Q: How does a nanobody grip a site where charged, water-loving side chains surround a few hydrophobic ones?

A: That is the problem posed by the putative HNH nuclease YajD. Covering nonpolar surface generally pays, while burying a charge without a partner costs energy.

Q: The target sequence is: MSAQWHGWYSLPVWTGDLRPNQLMREPWCRECARRGIRTRATVVDHIQPHRGNWARFIDRDNLQSLCKSCHDRKTALEMAAEKRQNRGHF

The starting nanobody is: QVQLQESGGGLVQAGGSLRLSCTVSGRALNTGAMGWFRQAAGKGREFVAAMDLFIGSTYHTDSVKGRFTISKDSAKNTMYLQMNSLKPEDTAVYYCAHGTLVLSPYLASLYDNWGQGTQVTVSS

Predicted complex (target, then binder):
């Protein structure tokens, strides 16, 4: 885990603005909603990982509300894709 | 059995515009995601834009945000990529794709069906 941007989630722009406003705007898990299921969101997720890019971190259009289960699934998909890419290069 | 065909590519001067089309056959455009990816010579395939076909939300990579717009016409079963303010670095083969998973729309590996591609060349 990189320490460089880990602290960004403690900043007032995140804790006092981006996260709470996203949950207010979209209180239900977006992925569950696609399946017609109403599940309260508990995670504000960056759709495209910001990877230390500040502009991408604060971009409201790059946020979605997810439940923990859907967030974990997204993380697993991203990890699997990253491993596949690394194997193809080596 | 989903088949995708891109059209609208070509040669354009920097600052110009093009509209790419992706016509879908064998299935209506109502579920999953449609995406645009591009591949410049000697480089890997890069995410450009995507649309959640059910909710209608759209996603763009940073370098095209504000310049490219993805849209669809469900009656024609066609997705579009409007490309404005084109730059030489936008030169690539553009591919449309369809996938059933929307959760990470920027990941090429989640798209199941791909078009053959259309060349876009932007000259200075």

How are edits compared?

A: Each round edits the binder's best version so far, the parent. All structures, and all verdicts on binding, are computed rather than measured. Numbering runs sequentially along each chain, without an antibody scheme.

Q: Binder Asp52 in CDR2 forms a salt bridge with target Arg34. In CDR3, Tyr106 rests on target Ile47, Gln48, Pro49 and Glu78, and Leu110 on target Leu77. What do D52L, Y106H and L110F together do to binding?

A: Predicted binding becomes far weaker, so the parent stays. No reliable pose emerges. Losing the salt bridge may contribute, but no edit can be singled out.

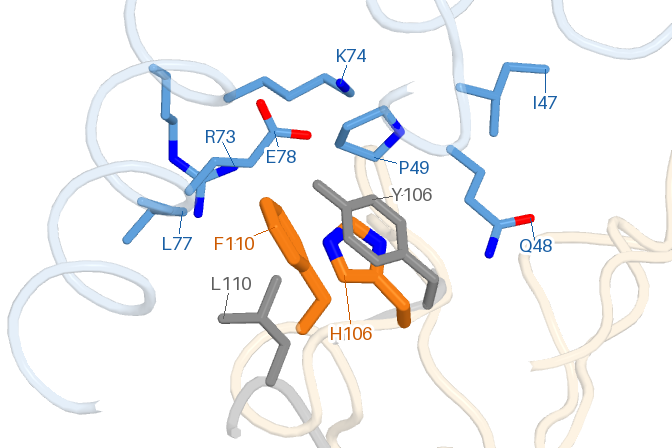
Y106H and L110F, with old side chains gray and new ones orange, are shown near target Ile47, Leu77 and Glu78 in blue. Dashes in these pictures mark polar contacts in a single prediction; some don't hold up in repeat predictions, and the text doesn't count them.

Q: Binder Tyr106 also hydrogen-bonds to target Glu78. Should I prioritize Y106W?

A: No, predicted binding falls, and the edit is dropped. The pose is uncertain, but tryptophan is bulkier and lacks the hydroxyl that presumably suits that carboxylate.

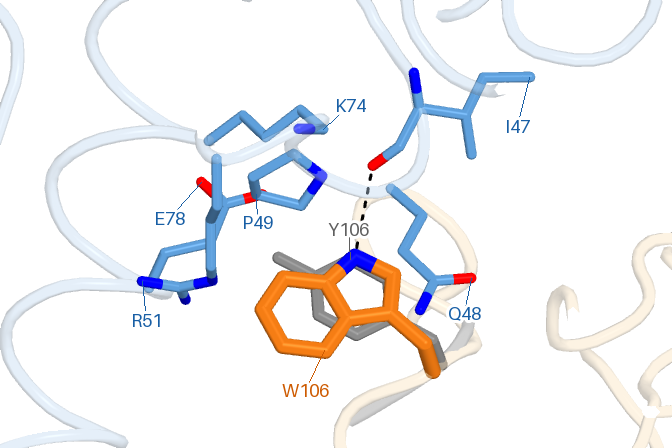
Y106W is shown with target Ile47, Gln48, Pro49 and Glu78.

Q: Ser104 in CDR3 only grazes target Lys74 and Glu78. After S104Y, how well does the nanobody bind?

A: Far less well, by prediction, so serine stays. There is no dependable structure to inspect, though a large ring may simply lack room against the target helix.

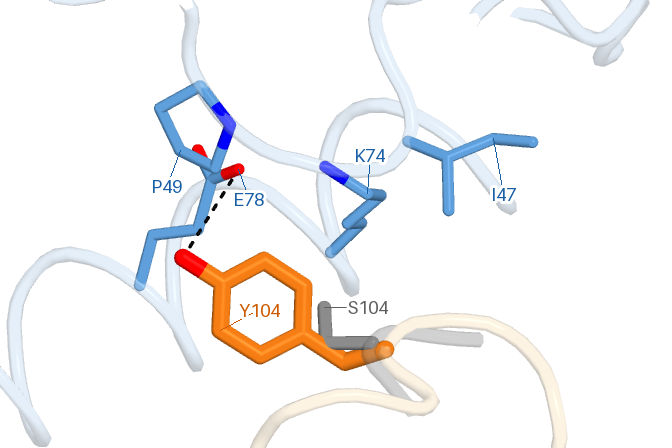
S104Y is shown with target Lys74 and Glu78.

Q: Leu107 in CDR3 lies against target Glu78 and Ala81. Would L107I bind less well than the parent?

A: No, it is predicted to bind about as well, and it is not kept. Isoleucine meets the same residues, suggesting either isomer serves. Binder Ser104 gains a hydrogen bond to target Glu78, while binder Leu110 leaves target Leu77.

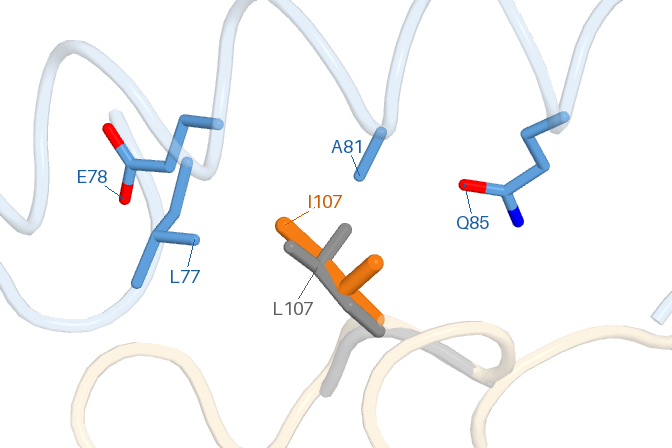
L107I is shown with target Leu77, Glu78 and Ala81.

Q: Leu101 in CDR3 hardly reaches target Arg73. Is L101F likely to hurt the interaction?

A: No, modelled binding stays about the same, and the parent stands. The ring reaches target Lys74 and Leu77, and hydrogen bonds appear elsewhere. However, binder Leu103 loses target Arg73 and binder Leu110 loses target Leu77, so gains and losses may cancel.

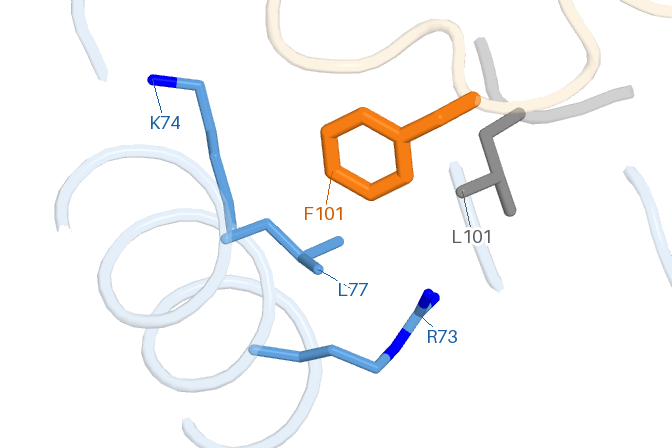
L101F is shown with target Arg73, Lys74 and Leu77.

Q: Tyr59 in CDR2 hydrogen-bonds to target Arg34 and touches target Ile47. Does binding go down after Y59F?

A: No, predicted binding goes up, and this becomes the parent. Phe59 loses the hydrogen bond but nestles against target Ile47, Gln48 and Asn62, while binder Ser104 hydrogen-bonds to target Glu78. Without a hydroxyl to satisfy, the ring may settle more closely onto the target's loops.

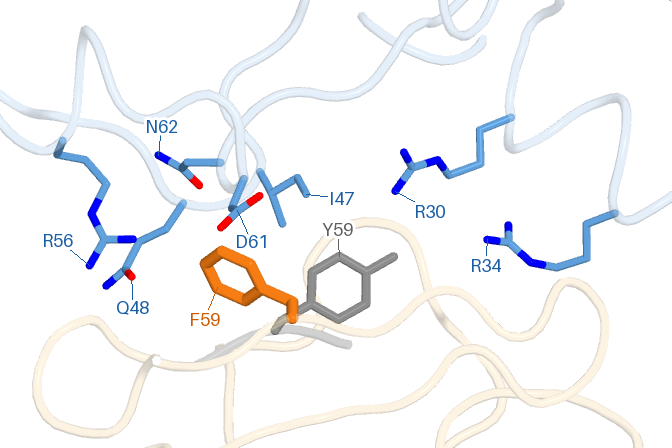
Y59F is shown with target Arg34, Ile47, Gln48 and Asn62.

Q: Ser57 in CDR2 brushes target Arg30. In CDR3, Ser104 has that bond to Glu78, and Pro105 touches target Ile47. What follows from combining S57W, S104A and P105L?

A: Computed binding becomes far stronger, and all three carry forward. Trp57 covers target Arg30 and Ile47, Ala104 skims target Lys74, and Leu105 has no lasting contact. Framework Thr61 gains a hydrogen bond to target Gln48, and binder Asp62 no longer sits near the like charge of target Asp59. The broad indole is a plausible contributor, but this round cannot apportion credit.

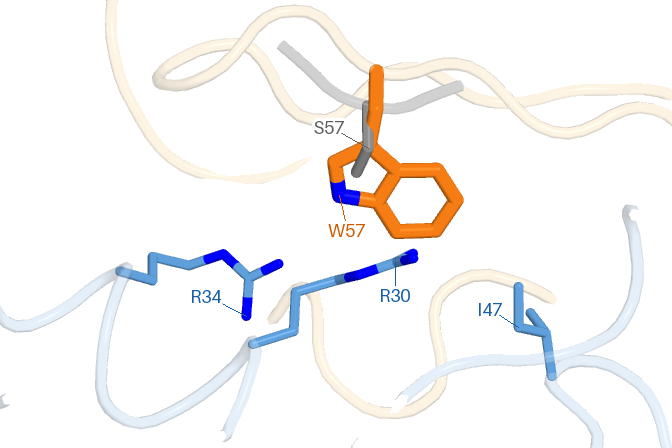
S57W is shown with target Arg30, Arg34 and Ile47.

Q: With binder Ala104 only skimming target Lys74, does A104P deserve priority?

A: No, predicted binding falls, so alanine stays. Proline contacts target Lys74, Leu77 and Glu78, but binder Leu103 loses target Leu66 and Arg73. Proline's constrained backbone may pull its neighbour out of place.

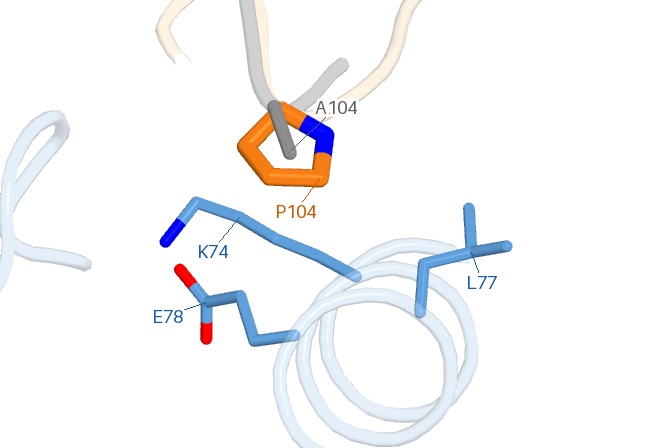
A104P is shown with target Lys74, Leu77 and Glu78.

Q: Binder Trp57 covers target Arg30 and Ile47, and binder Phe59 covers target Ile47, Gln48 and Asn62. How is binding after W57A with F59Y?

A: It is expected to be far poorer, and neither edit is kept. Ala57 makes no stable contact, while Tyr59 hydrogen-bonds to target Arg30 and retains only Ile47 of its packing partners. Thinner aromatic coverage probably explains the drop.

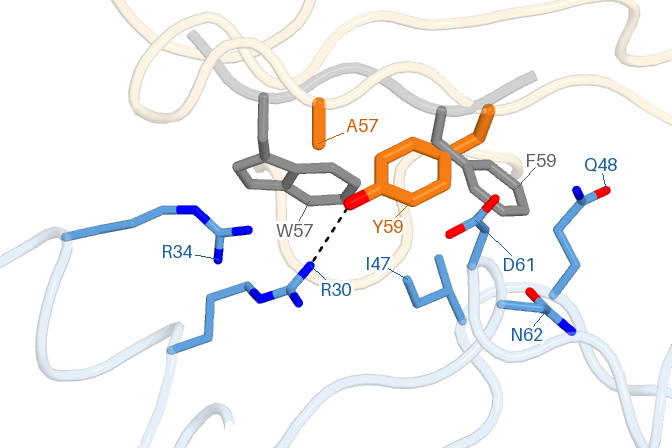
W57A and F59Y are shown with target Arg30, Ile47, Gln48 and Asn62.

Q: Leu103 in CDR3 sits among target Glu31, Leu66, Arg73 and Lys74. Would L103F bind less well than the parent?

A: Yes, far less well in the prediction, so leucine remains. Phenylalanine trades target Leu66 for Leu77, and its backbone hydrogen-bonds to target Gln64. The pocket seems to fit a branched aliphatic chain better than a flat ring.

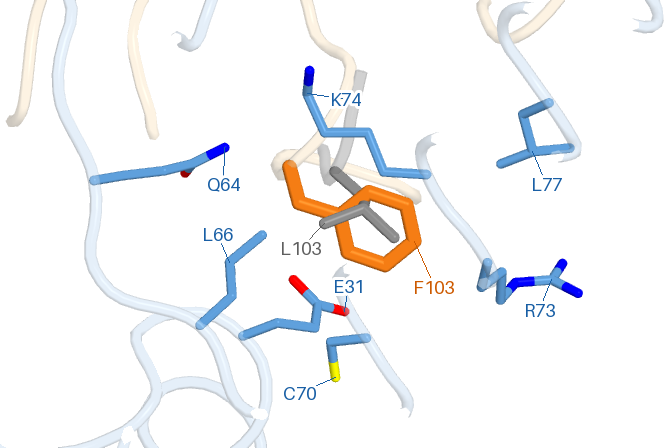
L103F is shown with target Glu31, Leu66, Arg73 and Lys74.

Q: Neither Ile55 in CDR2 nor Thr100 in CDR3 consistently touches the target. Are I55T and T100P likely to hurt?

A: No, they are predicted to help, and the pair joins the parent. Neither new residue makes a steady contact, so contacts do not explain the gain. Proline might steady CDR3, or threonine suit an exposed position.

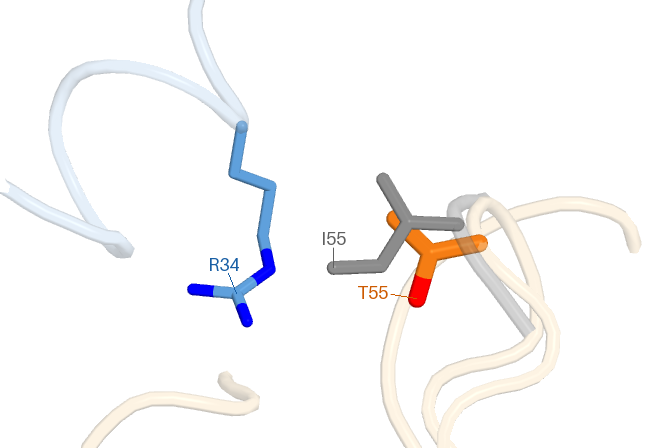
I55T is shown with target Arg34.

Q: Binder Asp52 pairs with target Arg34, binder Leu103 fills its pocket, and Ser109 in CDR3 hydrogen-bonds to target Arg84. Does binding drop with D52W, L103Y and S109W?

A: Yes, predicted binding drops sharply, and the parent stays. Trp52 lies on target Arg30 and Arg34 without the salt bridge, and Tyr103 loses target Arg73. Trp109 spreads along the target helix from Leu77 to Arg84 without the hydrogen bond. Added bulk apparently fails to repay these losses, though the edits cannot be separated.

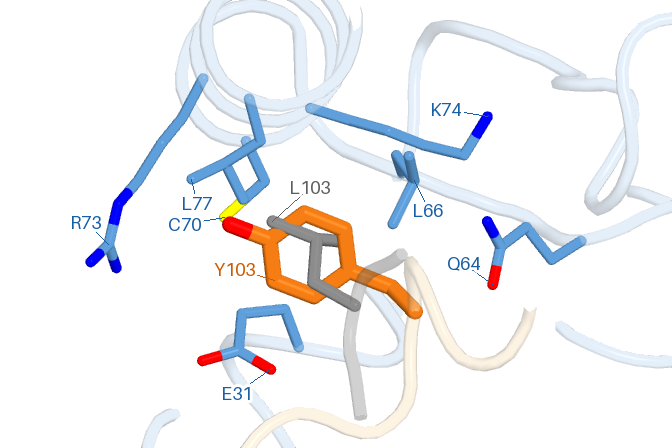
L103Y is shown with target Glu31, Leu66, Arg73 and Lys74.

Q: Binder Trp57 and Phe59 share target Ile47, and binder Leu107 meets target Glu78 and Ala81. Should I prioritize W57S, F59Y and L107Y together?

A: No, computed binding falls steeply, and all are discarded. The pose shifts, and Tyr107 adds hydrogen bonds to target Arg51 and Glu82, but Ser57 loses contact and Tyr59 holds only target Ile47. Weakened CDR2 packing is again a likely cause.

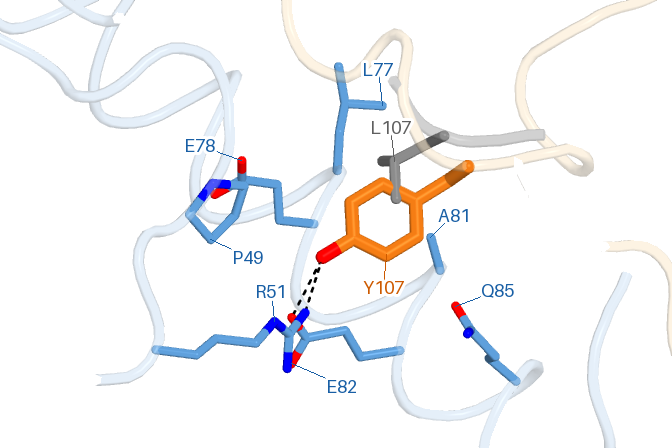
L107Y is shown with target Arg51, Glu78, Ala81 and Glu82.

Q: F59D replaces the binder ring that lies on target Ile47, Gln48 and Asn62. How well does that variant bind?

A: Far less well, as modelled, so phenylalanine stays. Aspartate hydrogen-bonds to target Gln48 but abandons the other two, and framework Lys65 loses its salt bridge to target Asp61. A short, charged group is probably poor cover for isoleucine.

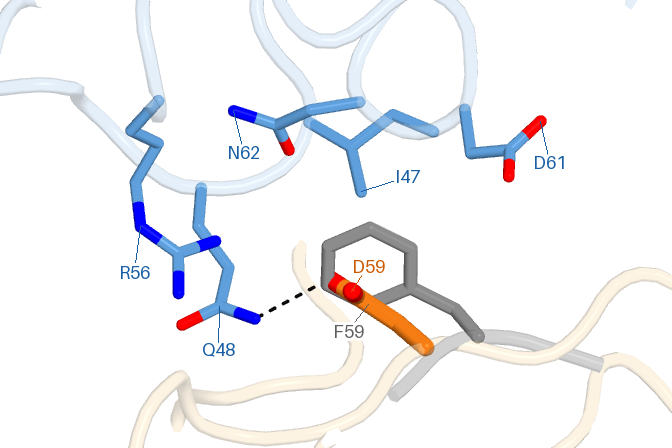
F59D is shown with target Ile47, Gln48, Asp61 and Asn62.

Q: Binder Leu103 reaches target Leu66 in its pocket, and binder Leu107 rests on target Glu78 and Ala81. Would L103H with L107F bind less well than the parent?

A: Yes, predicted binding is far weaker, and neither is adopted. No trustworthy pose is available. Trouble with histidine would match the other rings tried at 103, but L107F may contribute.

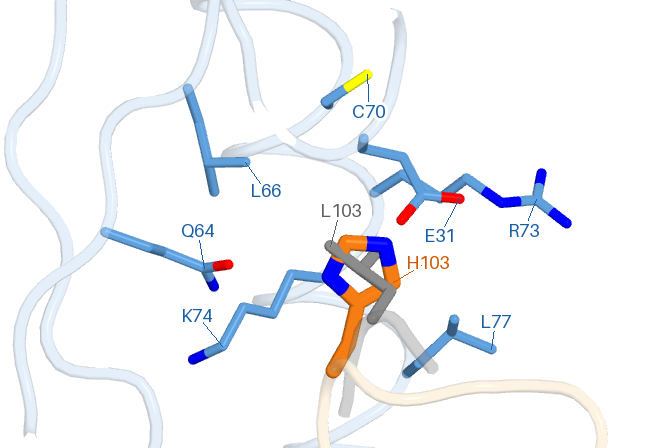
L103H is shown with target Glu31, Leu66, Arg73 and Lys74.

Q: Val102 in CDR3 leans on target Arg34. Is V102D likely to hurt?

A: Yes, it is predicted to hurt, so valine stays. Aspartate forms a salt bridge with target Arg73 but also approaches target Glu31, and binder Leu101 loses target Leu77. Repulsion and lost packing may outweigh the new ion pair.

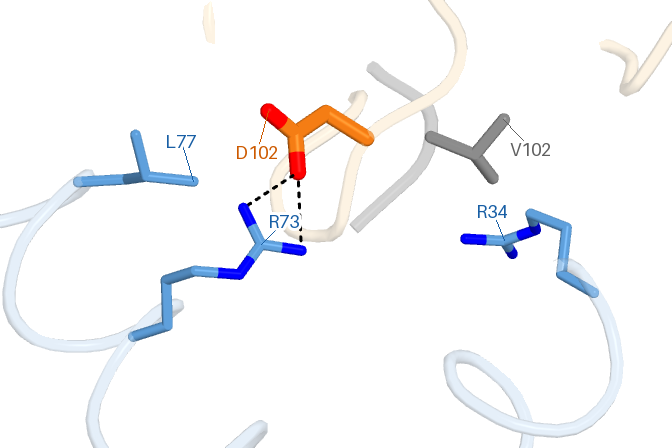
V102D is shown with target Arg34, Arg73 and Leu77.

Q: Which design comes out best overall?

A: The one carrying I55T, S57W, Y59F, T100P, S104A and P105L. It is predicted to bind far better than the start, with a confidently modelled interface.

Its sequence is: QVQLQESGGGLVQAGGSLRLSCTVSGRALNTGAMGWFRQAAGKGREFVAAMDLFTGWTFHTDSVKGRFTISKDSAKNTMYLQMNSLKPEDTAVYYCAHGPLVLALYLASLYDNWGQGTQVTVSS

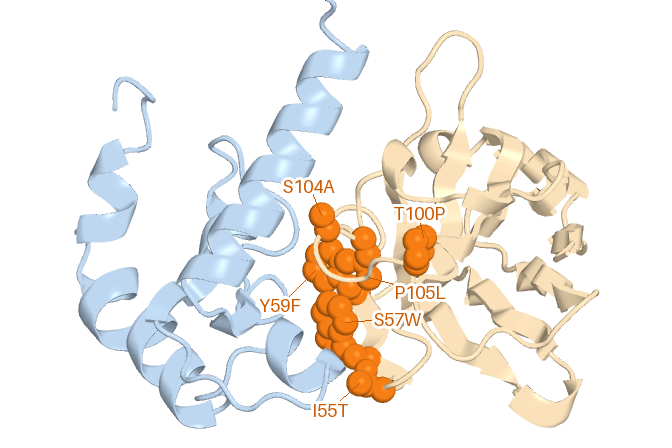
The final complex is shown with the target pale blue, the binder pale orange and the changed side chains as orange spheres.

Q: What does this target want from a binder?

A: The predictions favor aromatic cover around target Ile47, from binder Trp57, Phe59 and Tyr106. Position 59 does better without a hydroxyl, whereas Tyr106 hydrogen-bonds to target Glu78. Against the target helices, they favor aliphatic binder residues: valine at 102, leucine in the pocket at 103, a small residue at 104, and leucine or isoleucine at 107.

Around this packing, the favored design keeps salt bridges from binder Asp52 to target Arg34, binder Asp62 to target Arg56, and binder Lys65 to target Asp59 and Asp61, though no round isolates their value. The predictions argue against rings at binder position 103, tyrosine or proline at 104, tryptophan at 106, and aspartate at 59 or 102. They also caution against gaining a hydrogen bond or salt bridge at the cost of well-fitted packing.